# Design review: a helical minibinder against a Plantactinospora flavin reductase

The target was a flavin reductase from Plantactinospora sp. KBS50, and the sequence used may represent one domain of it. The site was a largely nonpolar helical surface bordered by an arginine-rich loop near the C-terminus.

Target sequence: MLRRRNGTTVHRAYHVPLRPTWLCRICAAPWPCGSAKLALLAGHGRDQISLMMTLAHYLHEALYDLAEVCGPHAPAPQRLHARFLGWVTRPHRQPRGRAP

Starting design, a 67-residue minibinder: DSEELMELIEEFKQYLKALAIFKRRVKKAKKAGLKAMAEVYELTYEFLKRNAKEVAEEIEEEIEELQ

Structure prediction before any mutation:
Amino acid sequence: MLRRRNGTTVHRAYHVPLRPTWLCRICAAPWPCGSAKLALLAGHGRDQISLMMTLAHYLHEALYDLAEVCGPHAPAPQRLHARFLGWVTRPHRQPRGRAP
Amino acid sequence: DSEELMELIEEFKQYLKALAIFKRRVKKAKKAGLKAMAEVYELTYEFLKRNAKEVAEEIEEEIEELQ
Repeated sequence: MLRRRNGTTVHRAYHVPLRPTWLCRICAAPWPCGSAKLALLAGHGRDQISLMMTLAHYLHEALYDLAEVCGPHAPAPQRLHARFLGWVTRPHRQPRGRAP
Repeated sequence: DSEELMELIEEFKQYLKALAIFKRRVKKAKKAGLKAMAEVYELTYEFLKRNAKEVAEEIEEEIEELQ
């Protein structure tokens, strides 16, 4: 369920980040959690570039938020990049009719 | 198949656009003295570049299969 219908209640089970901590609202794991990753893949389908651009935008926001709340203890840029984008893989194309 | 090749070429064009965006973002962040942001943008640029190289390799493979 997407938040777009009215967006005003936290009782809907959306795996979205709480700002400024960037923990998942539902499971308290670092966002994106497993469920958030599945929702992002479903929402973007095969458009890997739109997924990458969306995650890069969130990474930009998280960098500012975490620097503010954590100060010198904020995660290193490399760790944040791996967290937001490191799980995104581009599938290699398969010969037609021979997928797994 | 020429449809697969055209799709790969379109995907490659989109990577080139994204690469240009992040190249400019790196330059702007460096000029502003924002070291952490410049590093994030540079890592993102390199990530996109690796993916673009994979698309280029798939384009080469598709051209070879058509011949």

The binder met the site with two helices. Helix 1 placed Q14, Y15 and F22 over target I49, M52, M53 and A56. Helix 2 ran from target L63 and P77, past H81, L85 and V88, to the loop, where binder glutamates paired with target R90 and R93.

All structures were computed, and every effect reflects a prediction about the interface rather than a measurement. Mutations were always in the binder, and each mutant was compared with its parent, the best design at that point.

## 1. L8→N + F47→Y

In the prediction, L8→N + F47→Y appeared to impair binding severely. Binder F47 had sat among target M52, H81, L85 and V88. Tyrosine gained a hydrogen bond to the V88 backbone but lost H81 and L85, suggesting that accommodating the hydroxyl displaced the ring. Binder position 8, on helix 1, only grazed the target loop before and after. Neither mutation was tested alone, so the loss could not be apportioned.

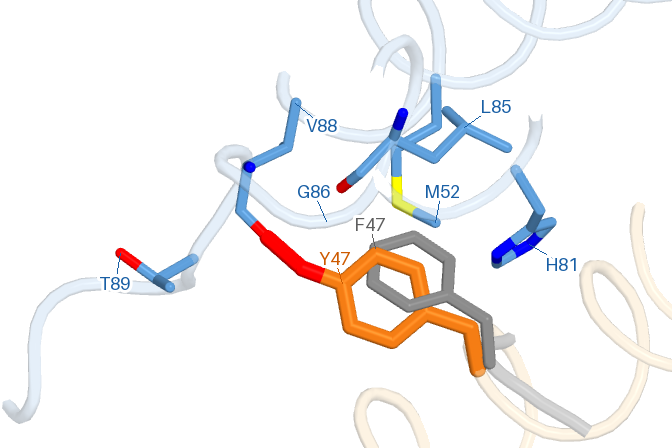
F47→Y, with the old side chain in gray, the new one in orange, and target residues including M52, H81, L85 and V88 in blue. Here and below, any dashes link polar atoms that lie close in one sampled model; the description keeps to bonds found in a majority of the models.

## 2. E39→L

With the parent as the baseline, E39→L lowered predicted affinity. Binder E39, early in helix 2, had rested against target P77 and hydrogen-bonded to Q78. Leucine touched Q78, but its side chain could not form that bond, and it no longer reached P77. Binder L43 and F47 also lost interactions with target H81, so the substitution may have disturbed the seating of the helix.

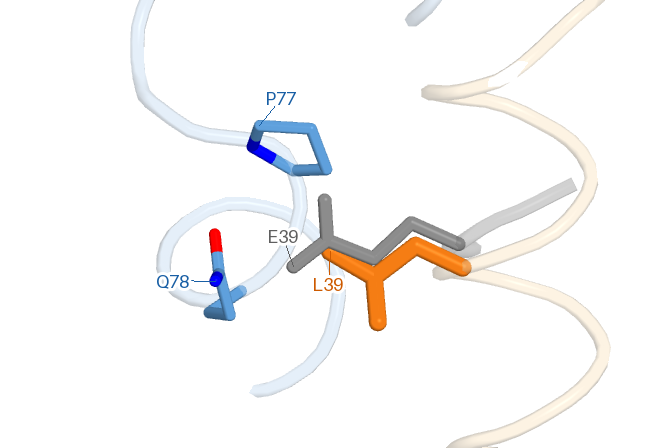
E39→L beside target P77 and Q78.

## 3. A36→V + E65→K

With A36→V + E65→K, modelled binding went down. Valine kept the contact of binder A36 with target L63 and added P77, while binder F47 lost target V88. At the far end of helix 2, E65 had lain at the edge of target R96, and lysine found no steady partner. Crowding at one end and charge repulsion at the other were both plausible causes.

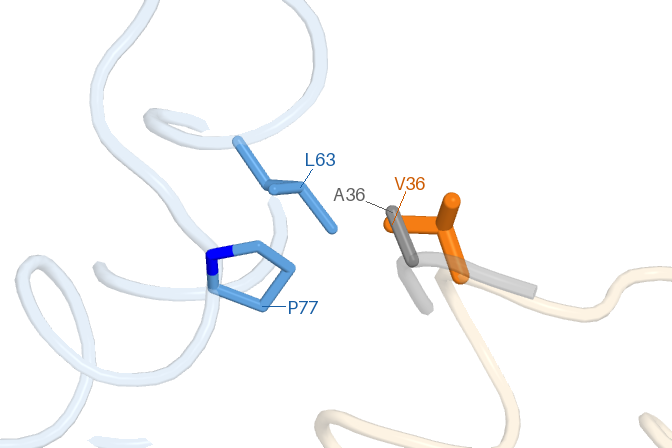
A36→V with target L63 and P77.

## 4. E39→P + F47→I

E39→P + F47→I appeared to weaken predicted binding greatly. The mutant could not be placed reliably on the target, so its new contacts were unknown. Proline lacks the backbone NH used in helical hydrogen bonding, and isoleucine is shorter than the ring that had spanned target M52, H81, L85 and V88. Either change could have unsettled helix 2.

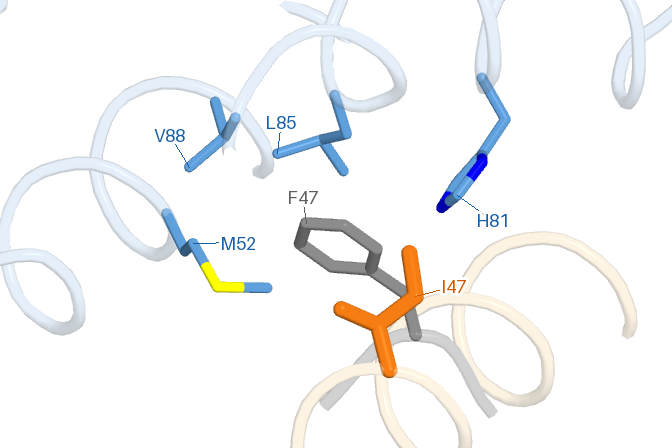
F47→I with target M52, H81, L85 and V88.

## 5. Y15→F

Relative to the parent, Y15→F raised predicted affinity. The helix 1 ring stayed against target I49 and M52 and now also reached R90. Binder A18 gained target M53, while binder A36 eased away from target L63. Only a hydroxyl had been removed, which suggested that this mostly nonpolar spot preferred a ring with no polar group to satisfy. This mutant became the parent.

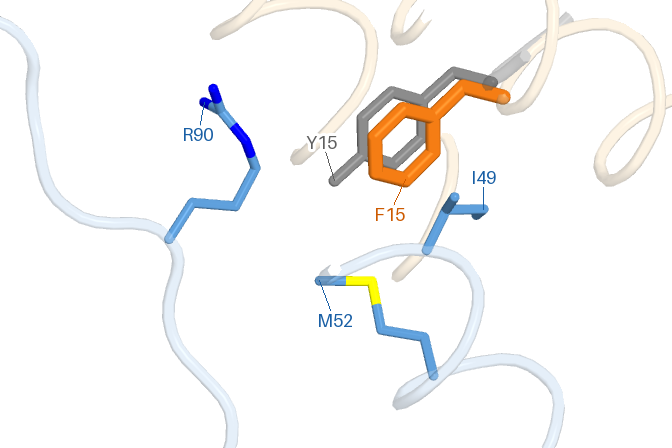
Y15→F among target I49, M52 and R90.

## 6. E4→Y + E65→Q

With E4→Y + E65→Q, computed binding stayed about level. Binder position 4 only brushed target R93 with either side chain. In the new parent, E65 lay against target P95 and R96, forming a salt bridge and a backbone hydrogen bond with the latter. Glutamine exchanged these for contact with target R98. That salt bridge therefore seemed dispensable, unless other changes compensated for it. The parent was retained.

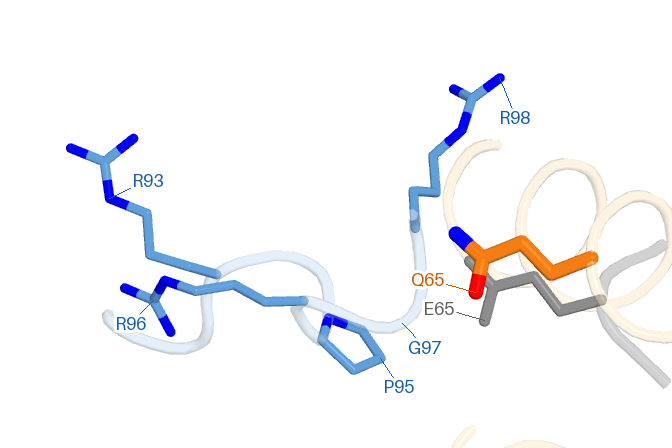
E65→Q near target R93, P95, R96 and R98.

## 7. F22→G + E62→L

F22→G + E62→L appeared to impair modelled binding. Binder F22 had covered target M53 and A56 from helix 1, and glycine made no lasting contact. Binder E62 had no steady partner in this parent, whereas leucine reached target R93. The missing ring and glycine's poor helix propensity offered the likelier explanation, although the mutations were not separated.

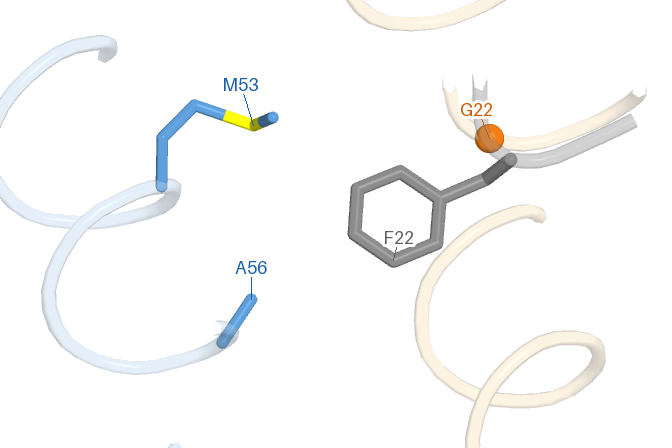
F22→G opposite target M53 and A56.

## 8. F15→Y + A36→L

Against the parent, F15→Y + A36→L lowered expected affinity sharply. Restoring tyrosine removed the ring's contact with target R90, and binder A18 lost target M53, reversing the gains of mutant 5. Leucine at binder position 36 pressed against target P77, which alanine had only skimmed. The reversion presumably explained part of the drop, and its size suggested a further cost from the bulkier leucine.

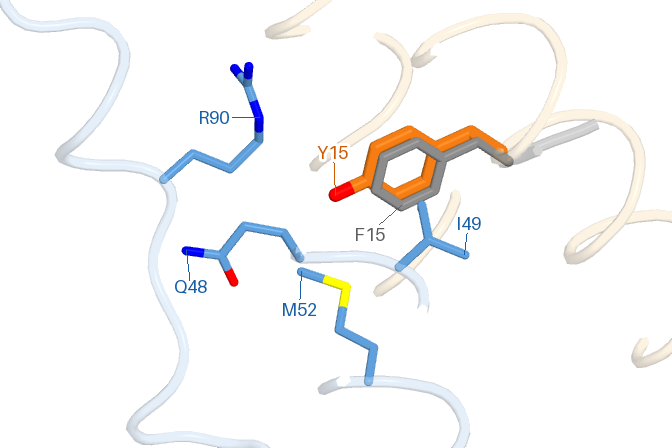
F15→Y with target Q48, I49, M52 and R90.

## 9. L48→V

With L48→V, predicted binding fell. Both side chains met target M52 from the middle of helix 2, but in the mutant binder F15 lost M52 and binder A18 lost target M53. New contacts from binder I21 and A36 did not make up for the change. The shorter, beta-branched valine may have altered how the two helices fitted together over the methionines.

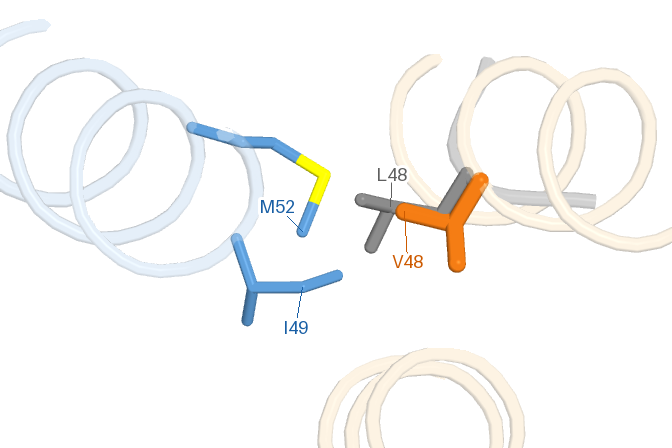
L48→V beside target I49 and M52.

## 10. V55→A

V55→A appeared to weaken binding in the prediction. Binder V55, on helix 2, had leaned against target R90, and alanine scarcely reached it. No other contact changed. Arginine has a nonpolar stem beneath its charged tip, and valine probably helped to cover it.

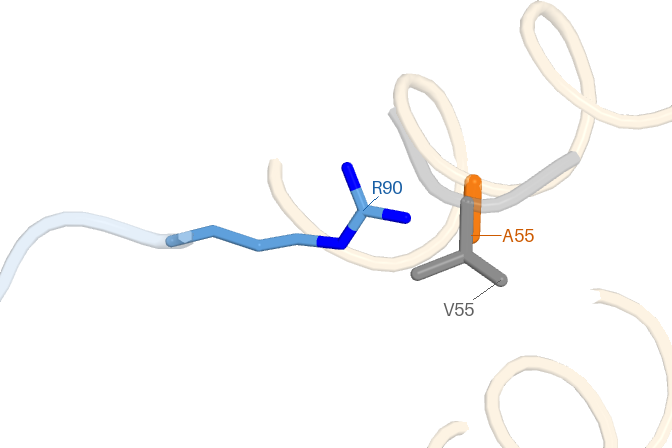
V55→A next to target R90.

## 11. E61→D

E61→D kept predicted affinity near the parent's baseline. Binder E61, late in helix 2, had made only glancing contact with target R93 and P95. The shorter aspartate kept the charge but had no steady partner, so little seemed to depend on reach here. The mutation was not carried forward.

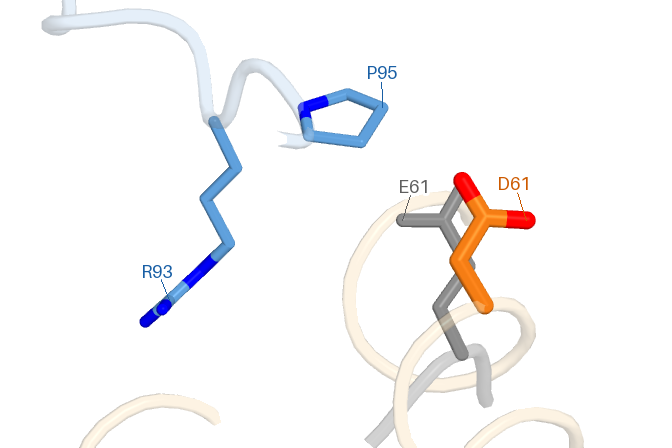
E61→D with target R93 and P95.

## 12. F47→H

With F47→H, modelled binding went down. Like tyrosine in mutant 1, histidine kept target M52 and V88, hydrogen-bonded to the V88 backbone, and lost H81 and L85. Binder F15 also came away from target M52. This single mutation supported the inference that a new hydrogen bond was a poor exchange for phenylalanine's nonpolar fit.

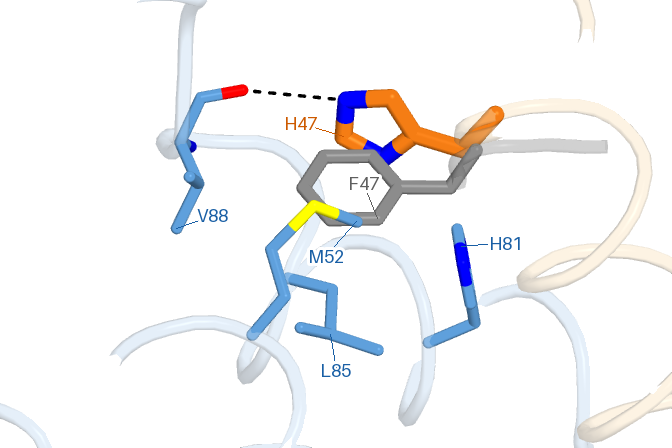
F47→H among target M52, H81, L85 and V88.

## 13. L8→D + A36→M

L8→D + A36→M appeared to impair computed binding severely. Aspartate lost the faint contact of binder L8 with target R90, despite its complementary charge. Methionine reached target P77, and binder F47 lost target V88, as it had in mutant 3. These modest shifts did not explain so large a loss. Crowding at position 36 or a less stable helix 1 might have contributed.

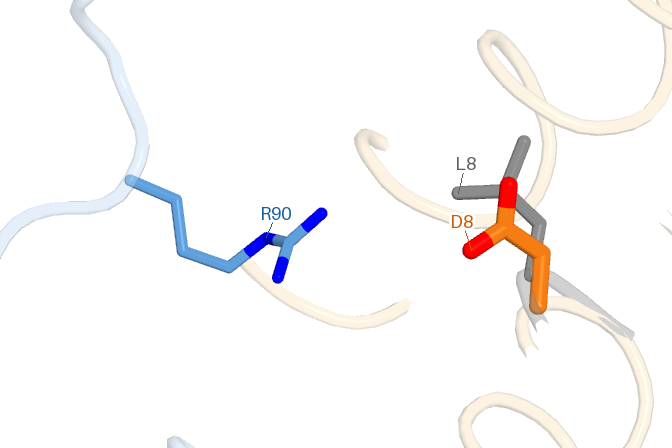
L8→D near target R90.

## 14. I21→T

Compared with the parent, I21→T left expected affinity essentially unchanged. Binder I21 had been on the fringe of target M53, and threonine fell out of contact while binder L48 picked up that methionine. This helix 1 position seemed peripheral enough to accept a small polar residue. The parent was kept.

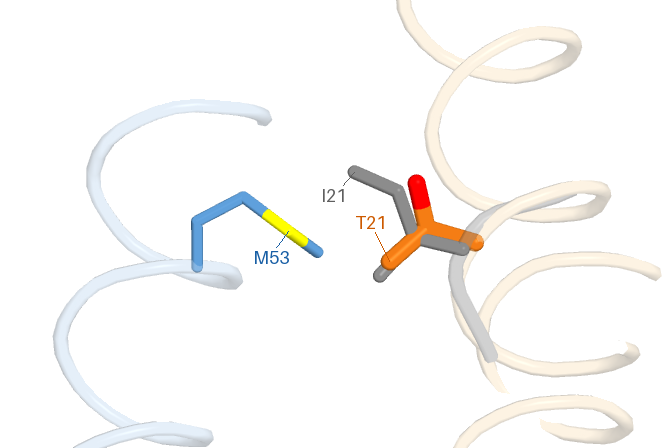
I21→T beside target M53.

## 15. E4→T + E11→K

With E4→T + E11→K, predicted binding dropped steeply. Binder E11 had formed a salt bridge from helix 1 to target R90, whereas lysine merely brushed target R46. Binder F15 and V55 lost R90 as well. Threonine at position 4 gave up only a marginal contact with target R93. Charge reversal beside R90 was the more convincing cause, though it was not tested alone.

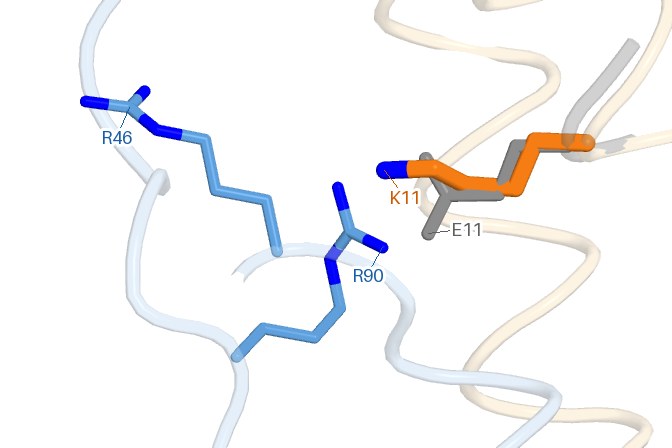
E11→K with target R46 and R90.

## 16. Y41→H + E54→S

Y41→H + E54→S appeared to improve modelled binding. Binder Y41 had hydrogen-bonded to target H60, which histidine hardly reached. Binder E54 had formed a salt bridge with target R90, while serine only grazed R90 and H92. Elsewhere, binder D1 gained target R96, and binder E39 lost its hydrogen bond to target Q78.

The contacts did not readily explain the gain, and neither helix 2 mutation could be credited alone. With binder E11 and E58 already paired to target R90, E54 may have been redundant. This mutant became the parent.

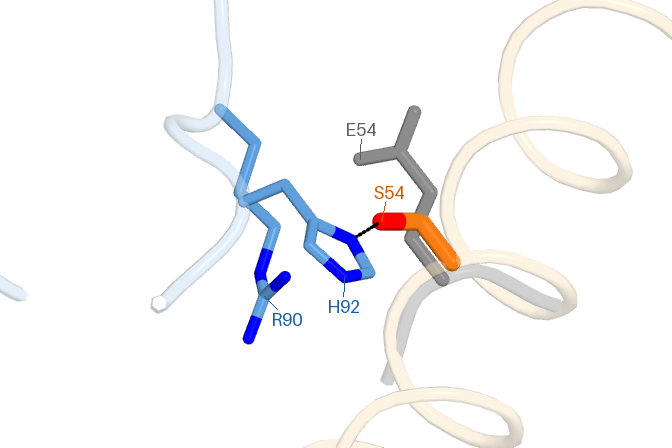
E54→S near target R90 and H92.

## 17. E4→Q + L8→V

With the new parent as the baseline, E4→Q + L8→V kept predicted affinity about the same. Binder E4 and L8 had both contacted target R93, E4 through a salt bridge. Glutamine instead hydrogen-bonded to target R96 and the Q94 backbone, while valine made no steady contact. The loop seemed to offer interchangeable partners to the start of helix 1. Neither mutation was retained.

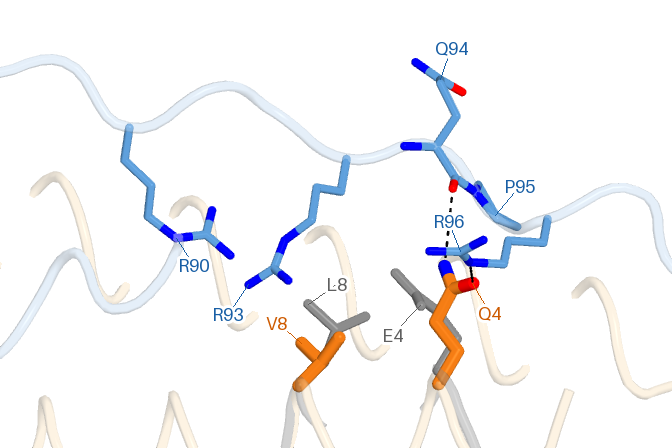
E4→Q + L8→V with target R90, R93, Q94, P95 and R96.

## The final design and what the target favored

The best design was mutant 16, which carried Y15→F + Y41→H + E54→S. It was predicted to bind better than the starting design, and its interface was modelled with confidence.

Final sequence: DSEELMELIEEFKQFLKALAIFKRRVKKAKKAGLKAMAEVHELTYEFLKRNAKSVAEEIEEEIEELQ

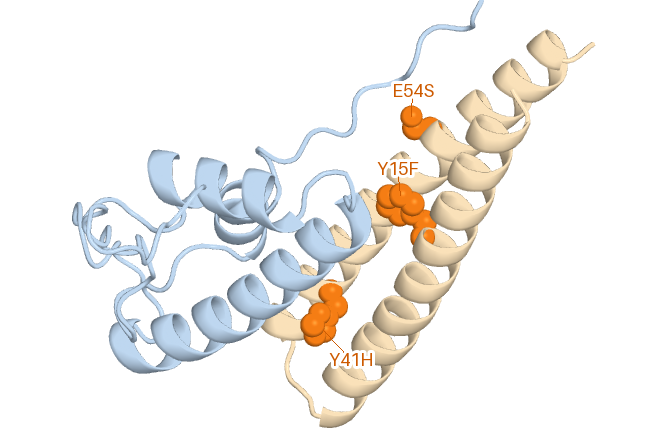
The final complex, with the target in pale blue, the binder in pale orange and the side chains that differ from the start as orange spheres.

The predictions favored a nonpolar core around target M52. Phenylalanine was preferred at binder position 15, facing target I49, M52 and R90, and at position 47, facing target M52, H81, L85 and V88. Leucine outperformed valine at binder position 48, and a paired mutant argued for keeping binder F22 over target M53 and A56. Binder M37, V40, L43 and T44 extended the helical interface but were never varied.

In the loop, target R90 appeared to matter most, with salt bridges from binder E11 and the untested E58, and nonpolar cover from binder F15 and V55. The changes tried at binder positions 21 and 61 were tolerated, as were some neutral replacements at 4 and 65. Binder H41 and S54 were favored as a pair.

The predictions disfavored more polar rings at binder positions 15 and 47, smaller side chains at 48 and 55, and leucine in place of E39. On the weaker evidence of paired mutations, they also argued against anything larger than alanine at 36, asparagine or aspartate at 8, a positive charge at 11, and glycine or proline within the contacting helices.